# Side-chain preferences of a minibinder against a YhcH/YjgK/YiaL family protein

The target was a YhcH/YjgK/YiaL family protein from Coriobacteriales, possibly a single domain of the full protein. Its binding site comprised several strands, neighbouring loops and a few helical residues. All structures and effects on binding described here were computed, and none was measured.

Target sequence: MIYDGMAGVERYGGLYRGFDVLIDWLGKNDYRALEAGRHEILGDRVFALAQDATTRRRGDAHYEAHRRYMDLQVDVEGYEAFLVTPGATEPLSPYDEGADKQYLDVAVGNDDEFGGELGHGRFALFVVGEPHMPNLAPAGMEPGPIRKVCFKILADELWD

Starting binder, 64 residues: MKKDMTLKEAIKYFLKRGYSIIVAPADGGSNEYNIYDLSDDLKKKPVYRYIENPLKKLVVIKVD

The two are predicted to dock like this:
Amino acid sequence: MIYDGMAGVERYGGLYRGFDVLIDWLGKNDYRALEAGRHEILGDRVFALAQDATTRRRGDAHYEAHRRYMDLQVDVEGYEAFLVTPGATEPLSPYDEGADKQYLDVAVGNDDEFGGELGHGRFALFVVGEPHMPNLAPAGMEPGPIRKVCFKILADELWD
Amino acid sequence: MKKDMTLKEAIKYFLKRGYSIIVAPADGGSNEYNIYDLSDDLKKKPVYRYIENPLKKLVVIKVD
């Protein structure tokens, strides 16, 4: 995971082919102006999903992981929390190839969860295979509306 | 669960059985719907498929 301010995205140049494409696009475009829906940046290799969502309590949320795309998530309106775990997980659902998603639970004995807040001009980049749980209501806040962009970045191994 | 249940009926069915429920678009979209704030249009949609994990009491319901 990378967790930083959007103003700092350029420091990550050279890490991933699709991230370099996104960093260049962000220097030329305003992600906050995207209408809800899918927006191509570089075909199916790099695109944006502009979304209206509602934050959830931890008990209503589940970890997820992707196999093809990394997620760069940033909020335009409102605030959310996220969790990640470097520890062991177990499947809650089979892998859904169409959504590039599998739901996961922390394995017994895995107490190693950490996270942060989005909605302060911050982004989180979740890499392929990384269990993450976005769209949480921040501490002290009730579930509520957010507007966000999820940038999908195809893993370098799958570019060709 | 019966083949012709609406989303509202399917959610009620699985909640009564202690399941955790994820509702997501059938077309491969990454959005999850908030089951506590569904539009009337979504509530009436037929459930074409769902994937359940009875051991973990989780169901993923796909809607158009």
């Amino acid at each position: 995971m990378i967790y930083d301010g959007m103003a700092g995205v350029e420091r990550y140049g050279g890490l991933y082919r699709g991230f370099d494409v996104l960093i260049d696009w962000l220097g030329k475009n305003d992600y906050r102006a995207l209408e809800a829906g899918r927006h191509e940046i570089l075909g199916d290799r790099v695109f944006a999903l502009a979304q209206d969502a509602t934050t959830r309590r931890r008990g209503d949320a589940h970890y997820e992981a992707h196999r093809r795309y990394m997620d760069l998530q940033v909020d335009v309106e409102g605030y959310e929390a996220f969790l990640v775990t470097p520890g062991a997980t177990e499947p809650l659902s089979p892998y859904d190839e169409g959504a590039d998603k599998q739901y996961l639970d922390v394995a017994v004995g895995n107490d190693d969860e950490f996270g942060g807040e989005l909605g302060h001009g911050r982004f989180a980049l979740f890499v392929v295979g990384e269990p993450h749980m976005p769209n949480l209501a921040p501490a002290g806040m009730e579930p509520g509306p957010i507007r966000k962009v999820c940038f999908k970045i195809l893993a370098d191994e799958l570019w060709d | 669960m019966k083949k012709d249940m609406t989303l509202k009926e399917a959610i009620k069915y699985f909640l009564k059985r202690g399941y955790s429920i994820i509702v997501a678009p059938a077309d491969g979209g990454s959005n999850e719907y908030n089951i506590y704030d569904l539009s009337d249009d979504l509530k009436k949609k037929p459930v074409y498929r769902y994937i359940e994990n009875p051991l973990k009491k989780l169901v993923v319901i796909k809607v158009d």

Each mutant was built from, and compared with, the best design up to that point, termed the reference. All substitutions were in the binder.

## The second strand and the loop around position 30

Introducing N to Q at position 53 was predicted to lower binding. N53, on the binder's second strand, had formed a hydrogen bond with the backbone of target L92. Glutamine carries the same amide one carbon farther out, which may have overshot this fixed partner. The mutant could not be placed reliably, and the starting design remained the reference.

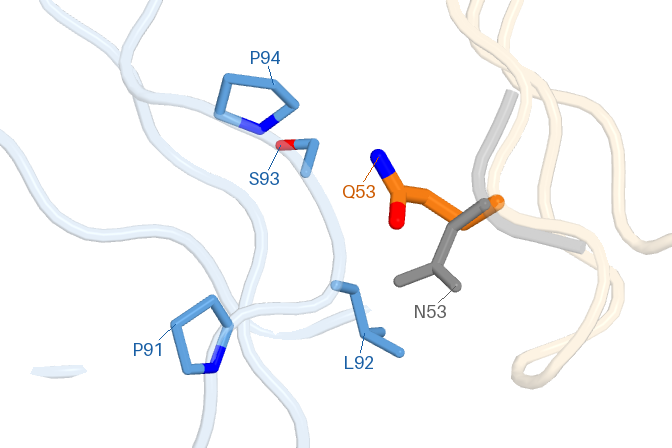
N to Q at position 53 beside target L92, S93 and P94, with the old side chain in gray, the new one in orange and target residues in blue. The close-ups each come from a single predicted structure, whose polar contacts are dashed; a bond that most other predictions lack is treated as absent in the text.

After S to E at position 30, Y to F at position 36 and K to R at position 56, all in loops, predicted binding appeared about unchanged. E30 replaced a backbone hydrogen bond to target K101 with a salt bridge. R56 still lay against target L92 and formed salt bridges with target E90 and D105, while F36 lost the tyrosine's marginal contact with target D60. The added charge pairs brought no net benefit, perhaps because water competes for such interactions, and the mutant was not retained.

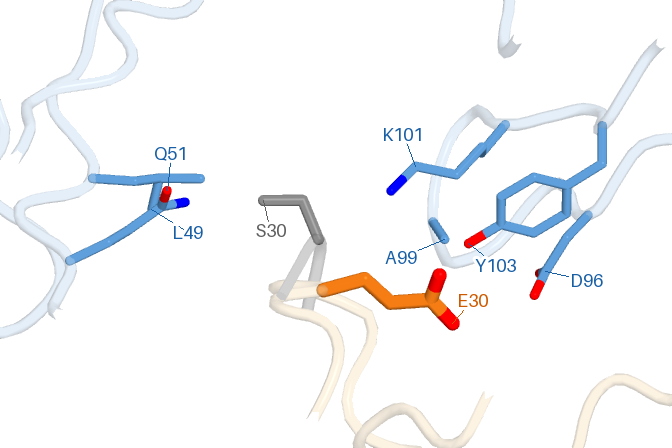
S to E at position 30, with target Q51, K101 and Y103.

Together, S to N at position 20, S to N at position 30 and E to Y at position 32 probably impaired binding, according to the prediction. S20, on the first strand, had hydrogen-bonded to target H62. The loop residue E32 had formed a salt bridge with target R56 and both touched and hydrogen-bonded to target Y103, although it also lay near the like-charged target E64. Tyrosine could not supply that salt bridge, but the mutant's placement was uncertain and no single substitution could be blamed.

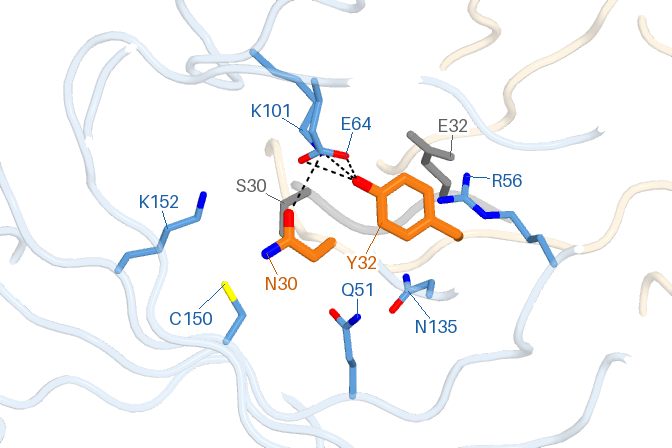
E to Y at position 32 and S to N at position 30, with target Q51, R56, E64 and K101.

With E to R at position 32 and I to L at position 51, predicted affinity was diminished relative to the reference. Arginine would put a positive charge beside target R56, while leucine would reshape the second-strand contact with target P94. Either could have contributed, as no dependable complex was obtained.

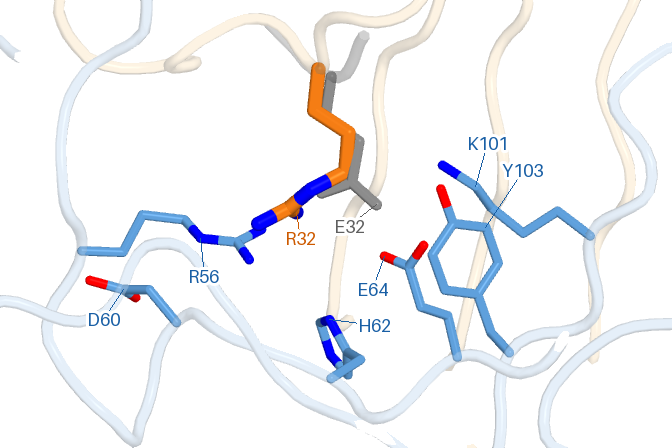
E to R at position 32, laid onto the reference pose, with target R56, E64 and Y103.

The binder bearing S to T at position 30 and N to Q at position 31 was predicted to engage the target more tightly than the reference. T30 preserved the backbone hydrogen bond to target K101. Whereas N31 had hydrogen-bonded to target Q51, the longer Q31 rested against that residue and reached the backbone of target D52. The extra reach may have helped, although the two substitutions were not separated. This mutant became the reference.

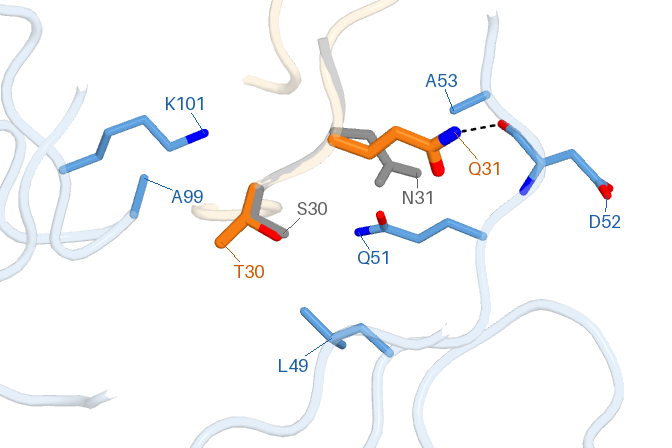
S to T at position 30 and N to Q at position 31, with target Q51, D52 and K101.

## Contacts around target H62, L92 and Y103

Bearing E to Y at position 32 and I to A at position 51, the binder was predicted to bind much less strongly. Its position on the target was poorly defined. Tyrosine again removed the charge that paired with target R56, and alanine would leave little hydrocarbon to cover the ring of target P94.

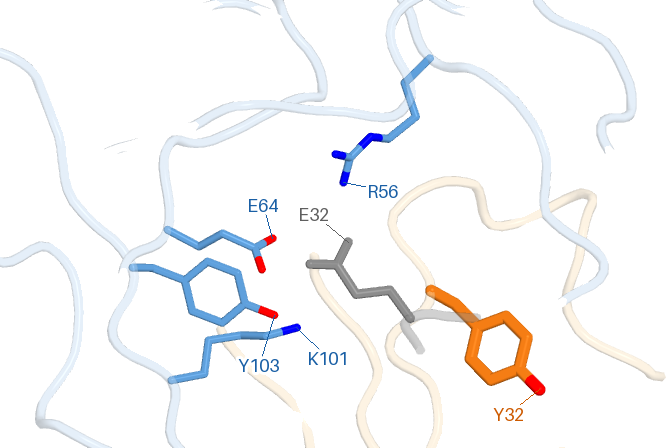
E to Y at position 32, laid onto the reference pose, with target R56, E64 and Y103.

Introducing I to M at position 22 and G to L at position 29 was expected to lower binding sharply. I22, on the first strand, had nestled against target H62 and Y103, and the loop residue G29 had only grazed target A99. Methionine is more flexible than isoleucine, and leucine restricts backbone shapes open to glycine. Without a reliable model of the complex, both explanations remained conjectural.

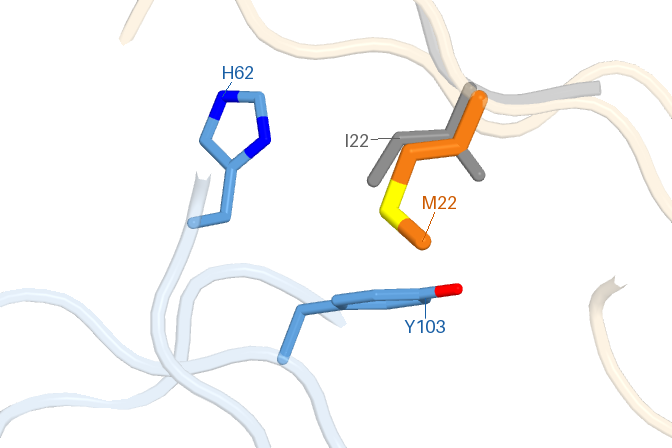
I to M at position 22, laid onto the reference pose, with target H62 and Y103.

Predicted binding after K to G at position 56 appeared essentially unchanged. In this reference, K56 lay against target L92 and formed a salt bridge with target D105. Glycine gave up the bridge and scarcely reached L92, while binder E32 gained a salt bridge with target K101. The lysine thus seemed dispensable, or its loss was offset. The reference was kept.

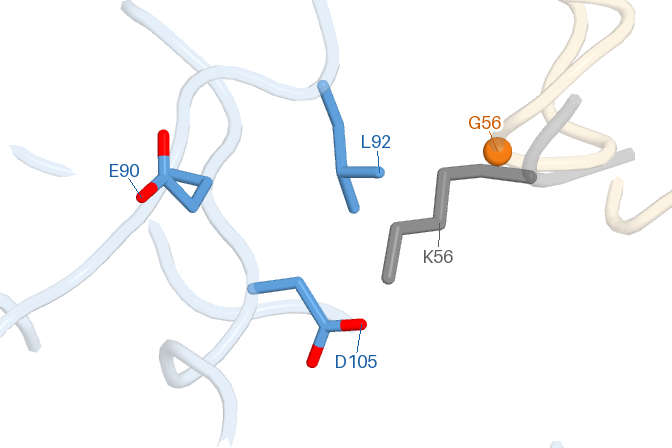
K to G at position 56, with target E90, L92 and D105.

On its own, I to R at position 22 probably impaired binding severely, as no credible binding arrangement was predicted. A compact, branched hydrocarbon had suited the rings of target H62 and Y103. The long, charged arginine was presumably difficult to accommodate there while keeping its charge hydrated.

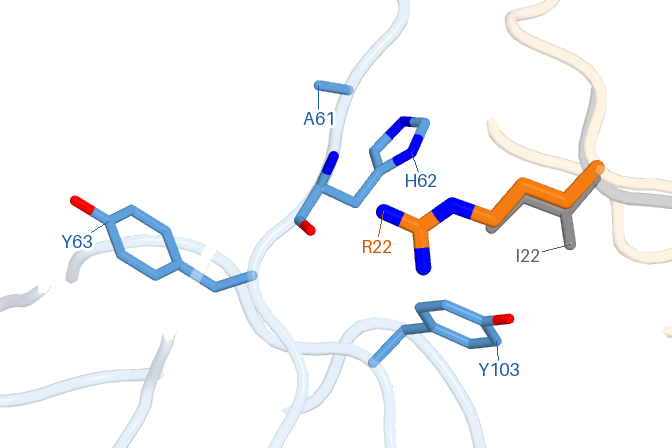
I to R at position 22, laid onto the reference pose, with target H62 and Y103.

With E to D at position 32, L to M at position 58 and V to F at position 60, modelled affinity fell below that of the reference. On the third strand, L58 had contacted target H62 and L92, and V60 had contacted target Y103. Methionine would alter the first fit and phenylalanine might crowd the second, while aspartate kept the charge of E32 with a shorter reach. The uncertain placement did not distinguish among these possibilities.

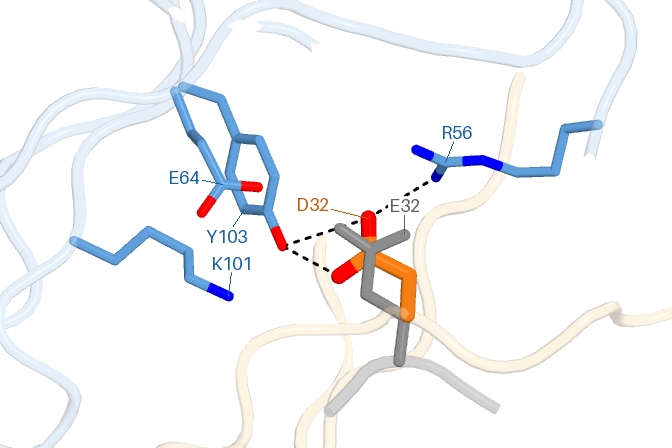
E to D at position 32, with target R56, E64, K101 and Y103.

## The third strand and neighbouring positions

The binder bearing K to Y at position 62 was predicted to engage the target far more tightly than the reference. The third-strand lysine had formed a salt bridge with target D96, whereas tyrosine lay against both D96 and target A99, suggesting that a broad ring suited this surface better than a flexible cation.

The binder also shifted. Its D27 came against target L49, G29 took over from T30 the backbone hydrogen bond to target K101, and T30 made a backbone hydrogen bond to target Q51. The hydrogen bonds from Q31 to target D52 and from E32 to target Y103 were lost. The benefit may therefore have come partly from this repositioning. The mutant became the reference.

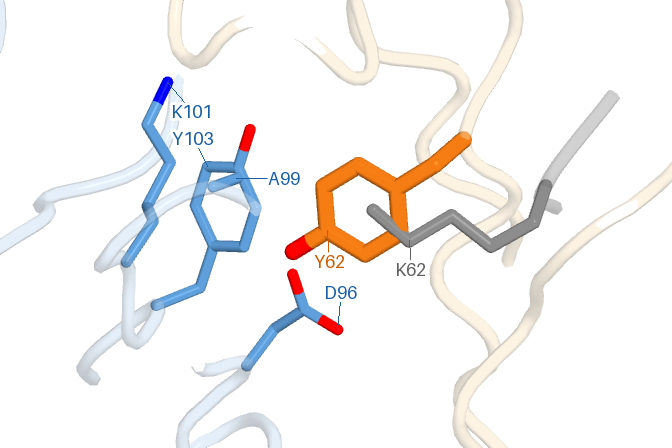
K to Y at position 62, with target D96, A99, K101 and Y103.

Bearing I to L at position 22, N to Y at position 53 and Y to N at position 62, the binder was expected to bind far less strongly. No trustworthy complex emerged. The substitutions changed the branching beside target H62 and Y103, removed the amide that bonded to target L92, and took the ring away from target D96 and A99. Any of these could have mattered.

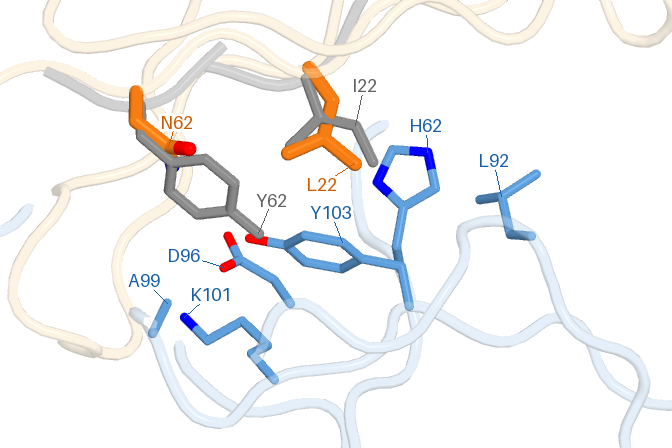
I to L at position 22 and Y to N at position 62, with target H62, D96, A99 and Y103.

Introducing I to V at position 22, E to N at position 32 and R to Q at position 49 was predicted to lower binding greatly. In the shifted reference, E32 paired with target R56 and hydrogen-bonded to target H62. R49, on the second strand, paired with target D96 and touched target G98. Neutral amides could sustain neither salt bridge, and valine offered less surface than isoleucine. These explanations remained inferences, since the mutant's placement was unresolved.

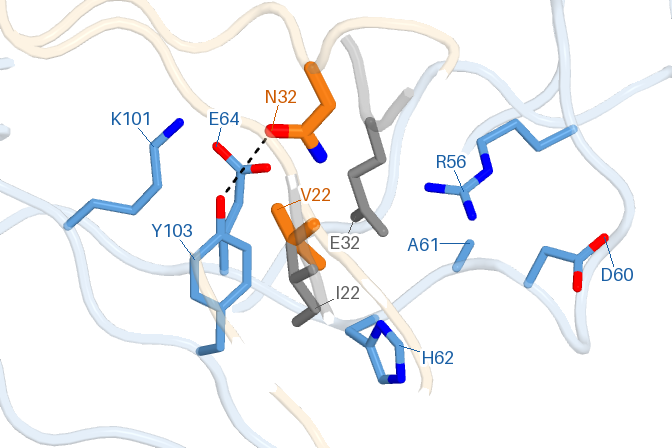
E to N at position 32 and I to V at position 22, with target R56, H62 and Y103.

## Position 27 and the periphery

After D to L at position 27, predicted binding appeared reduced. Leucine kept the loop's contact with target L49 and also reached target G37. Elsewhere, binder G28, T30 and E32 gained hydrogen bonds to target Q51, K148 and Y103, respectively, but E32 no longer lay against target R56 and H62. That disturbance may have outweighed an apparently favorable hydrophobic match, and the mutant was not retained.

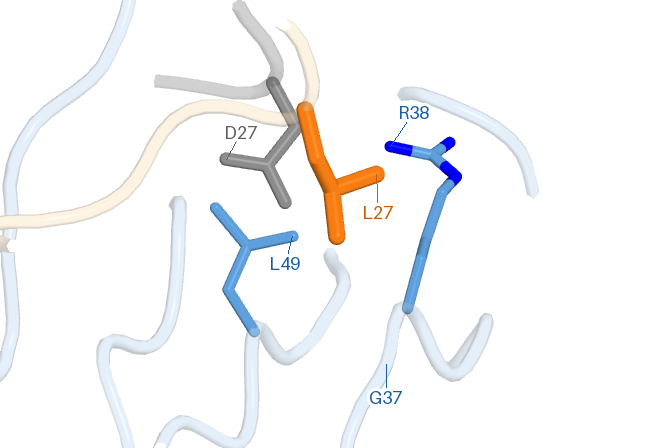
D to L at position 27, with target G37, R38 and L49.

The combination of D to E at position 27 and G to A at position 29 probably impaired binding severely, the prediction yielding no settled complex. Glutamate lengthened the side chain beside target L49. Alanine added a methyl group where the glycine backbone bonded to target K101, possibly crowding or straining the loop.

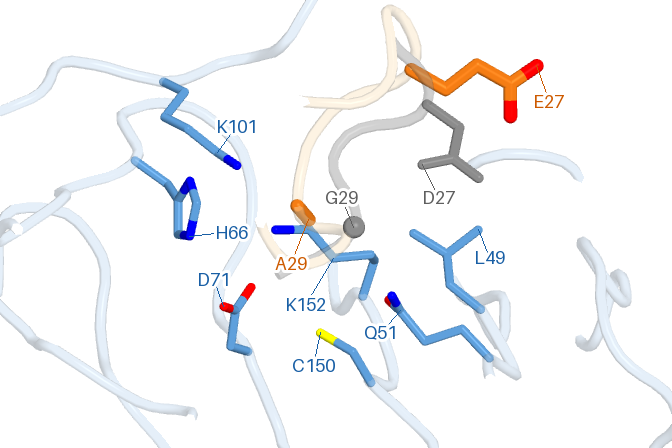
G to A at position 29 and D to E at position 27, with target L49, Q51 and K101.

With D to V at position 27, E to I at position 52 and L to F at position 58, predicted affinity was greatly diminished. E52, on the second strand, had only brushed target P94, whereas L58 now rested on target L92 and S93. A rigid ring there, or the loss of aspartate from the loop, might have disrupted the fit, but the binder could not be positioned with confidence.

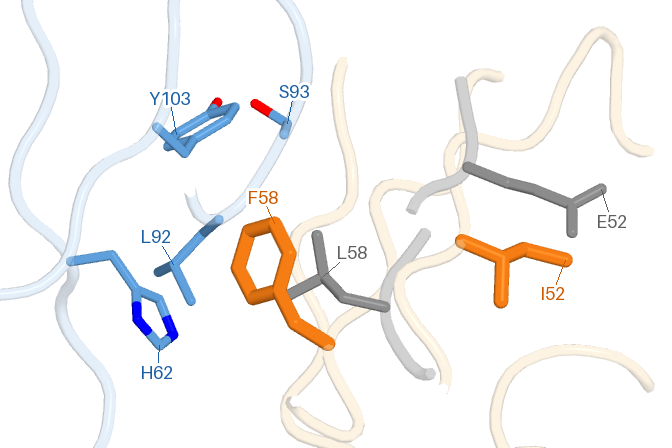
L to F at position 58 and E to I at position 52, with target H62, L92 and S93.

The binder bearing N to D at position 34, Y to E at position 48 and D to N at position 64 was predicted to engage the target more tightly than the reference. None of the original residues made a persistent target contact, nor did E48 on the second strand or the terminal N64. The loop residue D34 just reached target R56, and binder E32 gained a hydrogen bond to the backbone of target H62. Added negative charge near R56 may have helped, but the contacts explained the gain only weakly. All three substitutions were carried forward.

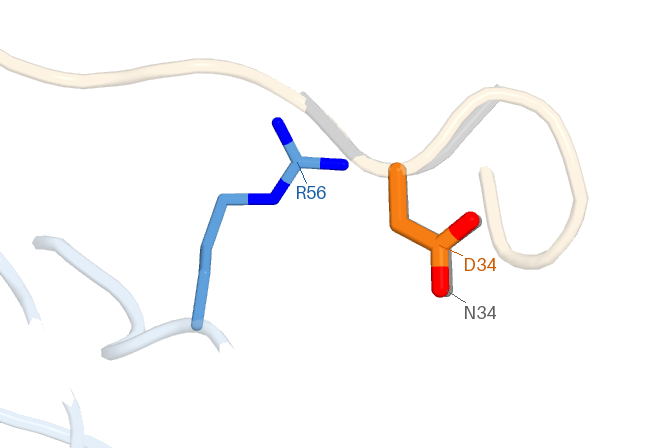
N to D at position 34, with target R56.

Bearing D to Y at position 27, R to Y at position 49 and Y to H at position 62, the binder was predicted to bind much less strongly. Y27 made only glancing contact with target L49 and Q51. Binder Y49 and H62 both hydrogen-bonded to target D96, and binder I51 came against it, but the salt bridge to D96 and the contacts with target G98 and A99 disappeared. E32 also lost its bond to the backbone of target H62. The new contacts apparently did not compensate, and the reference stood.

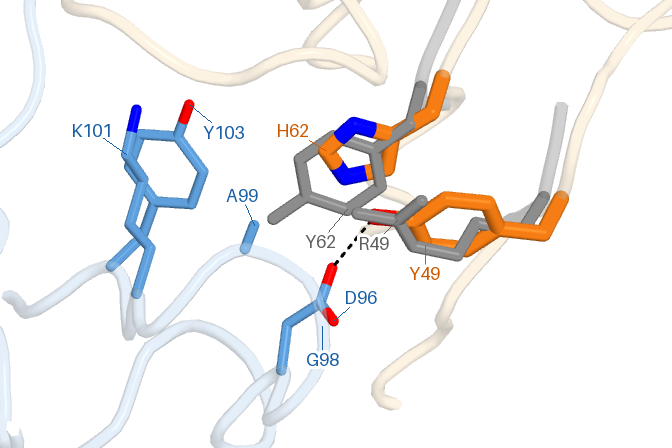
R to Y at position 49 and Y to H at position 62, with target D96, G98 and A99.

## The interface as a whole

The best design carried T30, Q31, D34, E48, Y62 and N64. Its interface was modelled with confidence, and its predicted binding far exceeded that of the starting design.

Final sequence: MKKDMTLKEAIKYFLKRGYSIIVAPADGGTQEYDIYDLSDDLKKKPVERYIENPLKKLVVIYVN

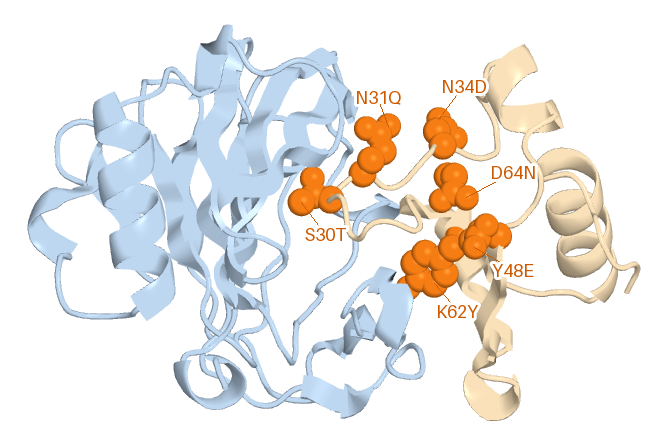
The final complex, with the target in pale blue, the binder in pale orange and side chains differing from the start as orange spheres.

The predictions favored a tyrosine at binder position 62, covering target D96 and A99, and a branched hydrocarbon at position 22, against target H62 and Y103. Single substitutions also supported asparagine over glutamine at position 53, facing the target L92 backbone, and aspartate over leucine at position 27. Position 56 tolerated removal of its side chain.

The other preferences rested on combined substitutions and were less certain. The favored loop had glycine at position 29, bonding to target K101; threonine at position 30, bonding to target Q51 and N135 and touching P134 and C150; glutamine at position 31, beside target A53 and T54; and glutamate at position 32, paired with target R56. On the binder's strands, R49 supplied a positive charge for target D96, while the aliphatic I51, L58 and V60 covered target P94, L92 and Y103, respectively.

The predictions argued against arginine at position 22 and, more tentatively, against replacing G29 or E32, neutralizing R49, or placing aromatic rings at positions 58 and 60. Additional salt bridges or hydrophobic contacts did not in themselves ensure better predicted binding.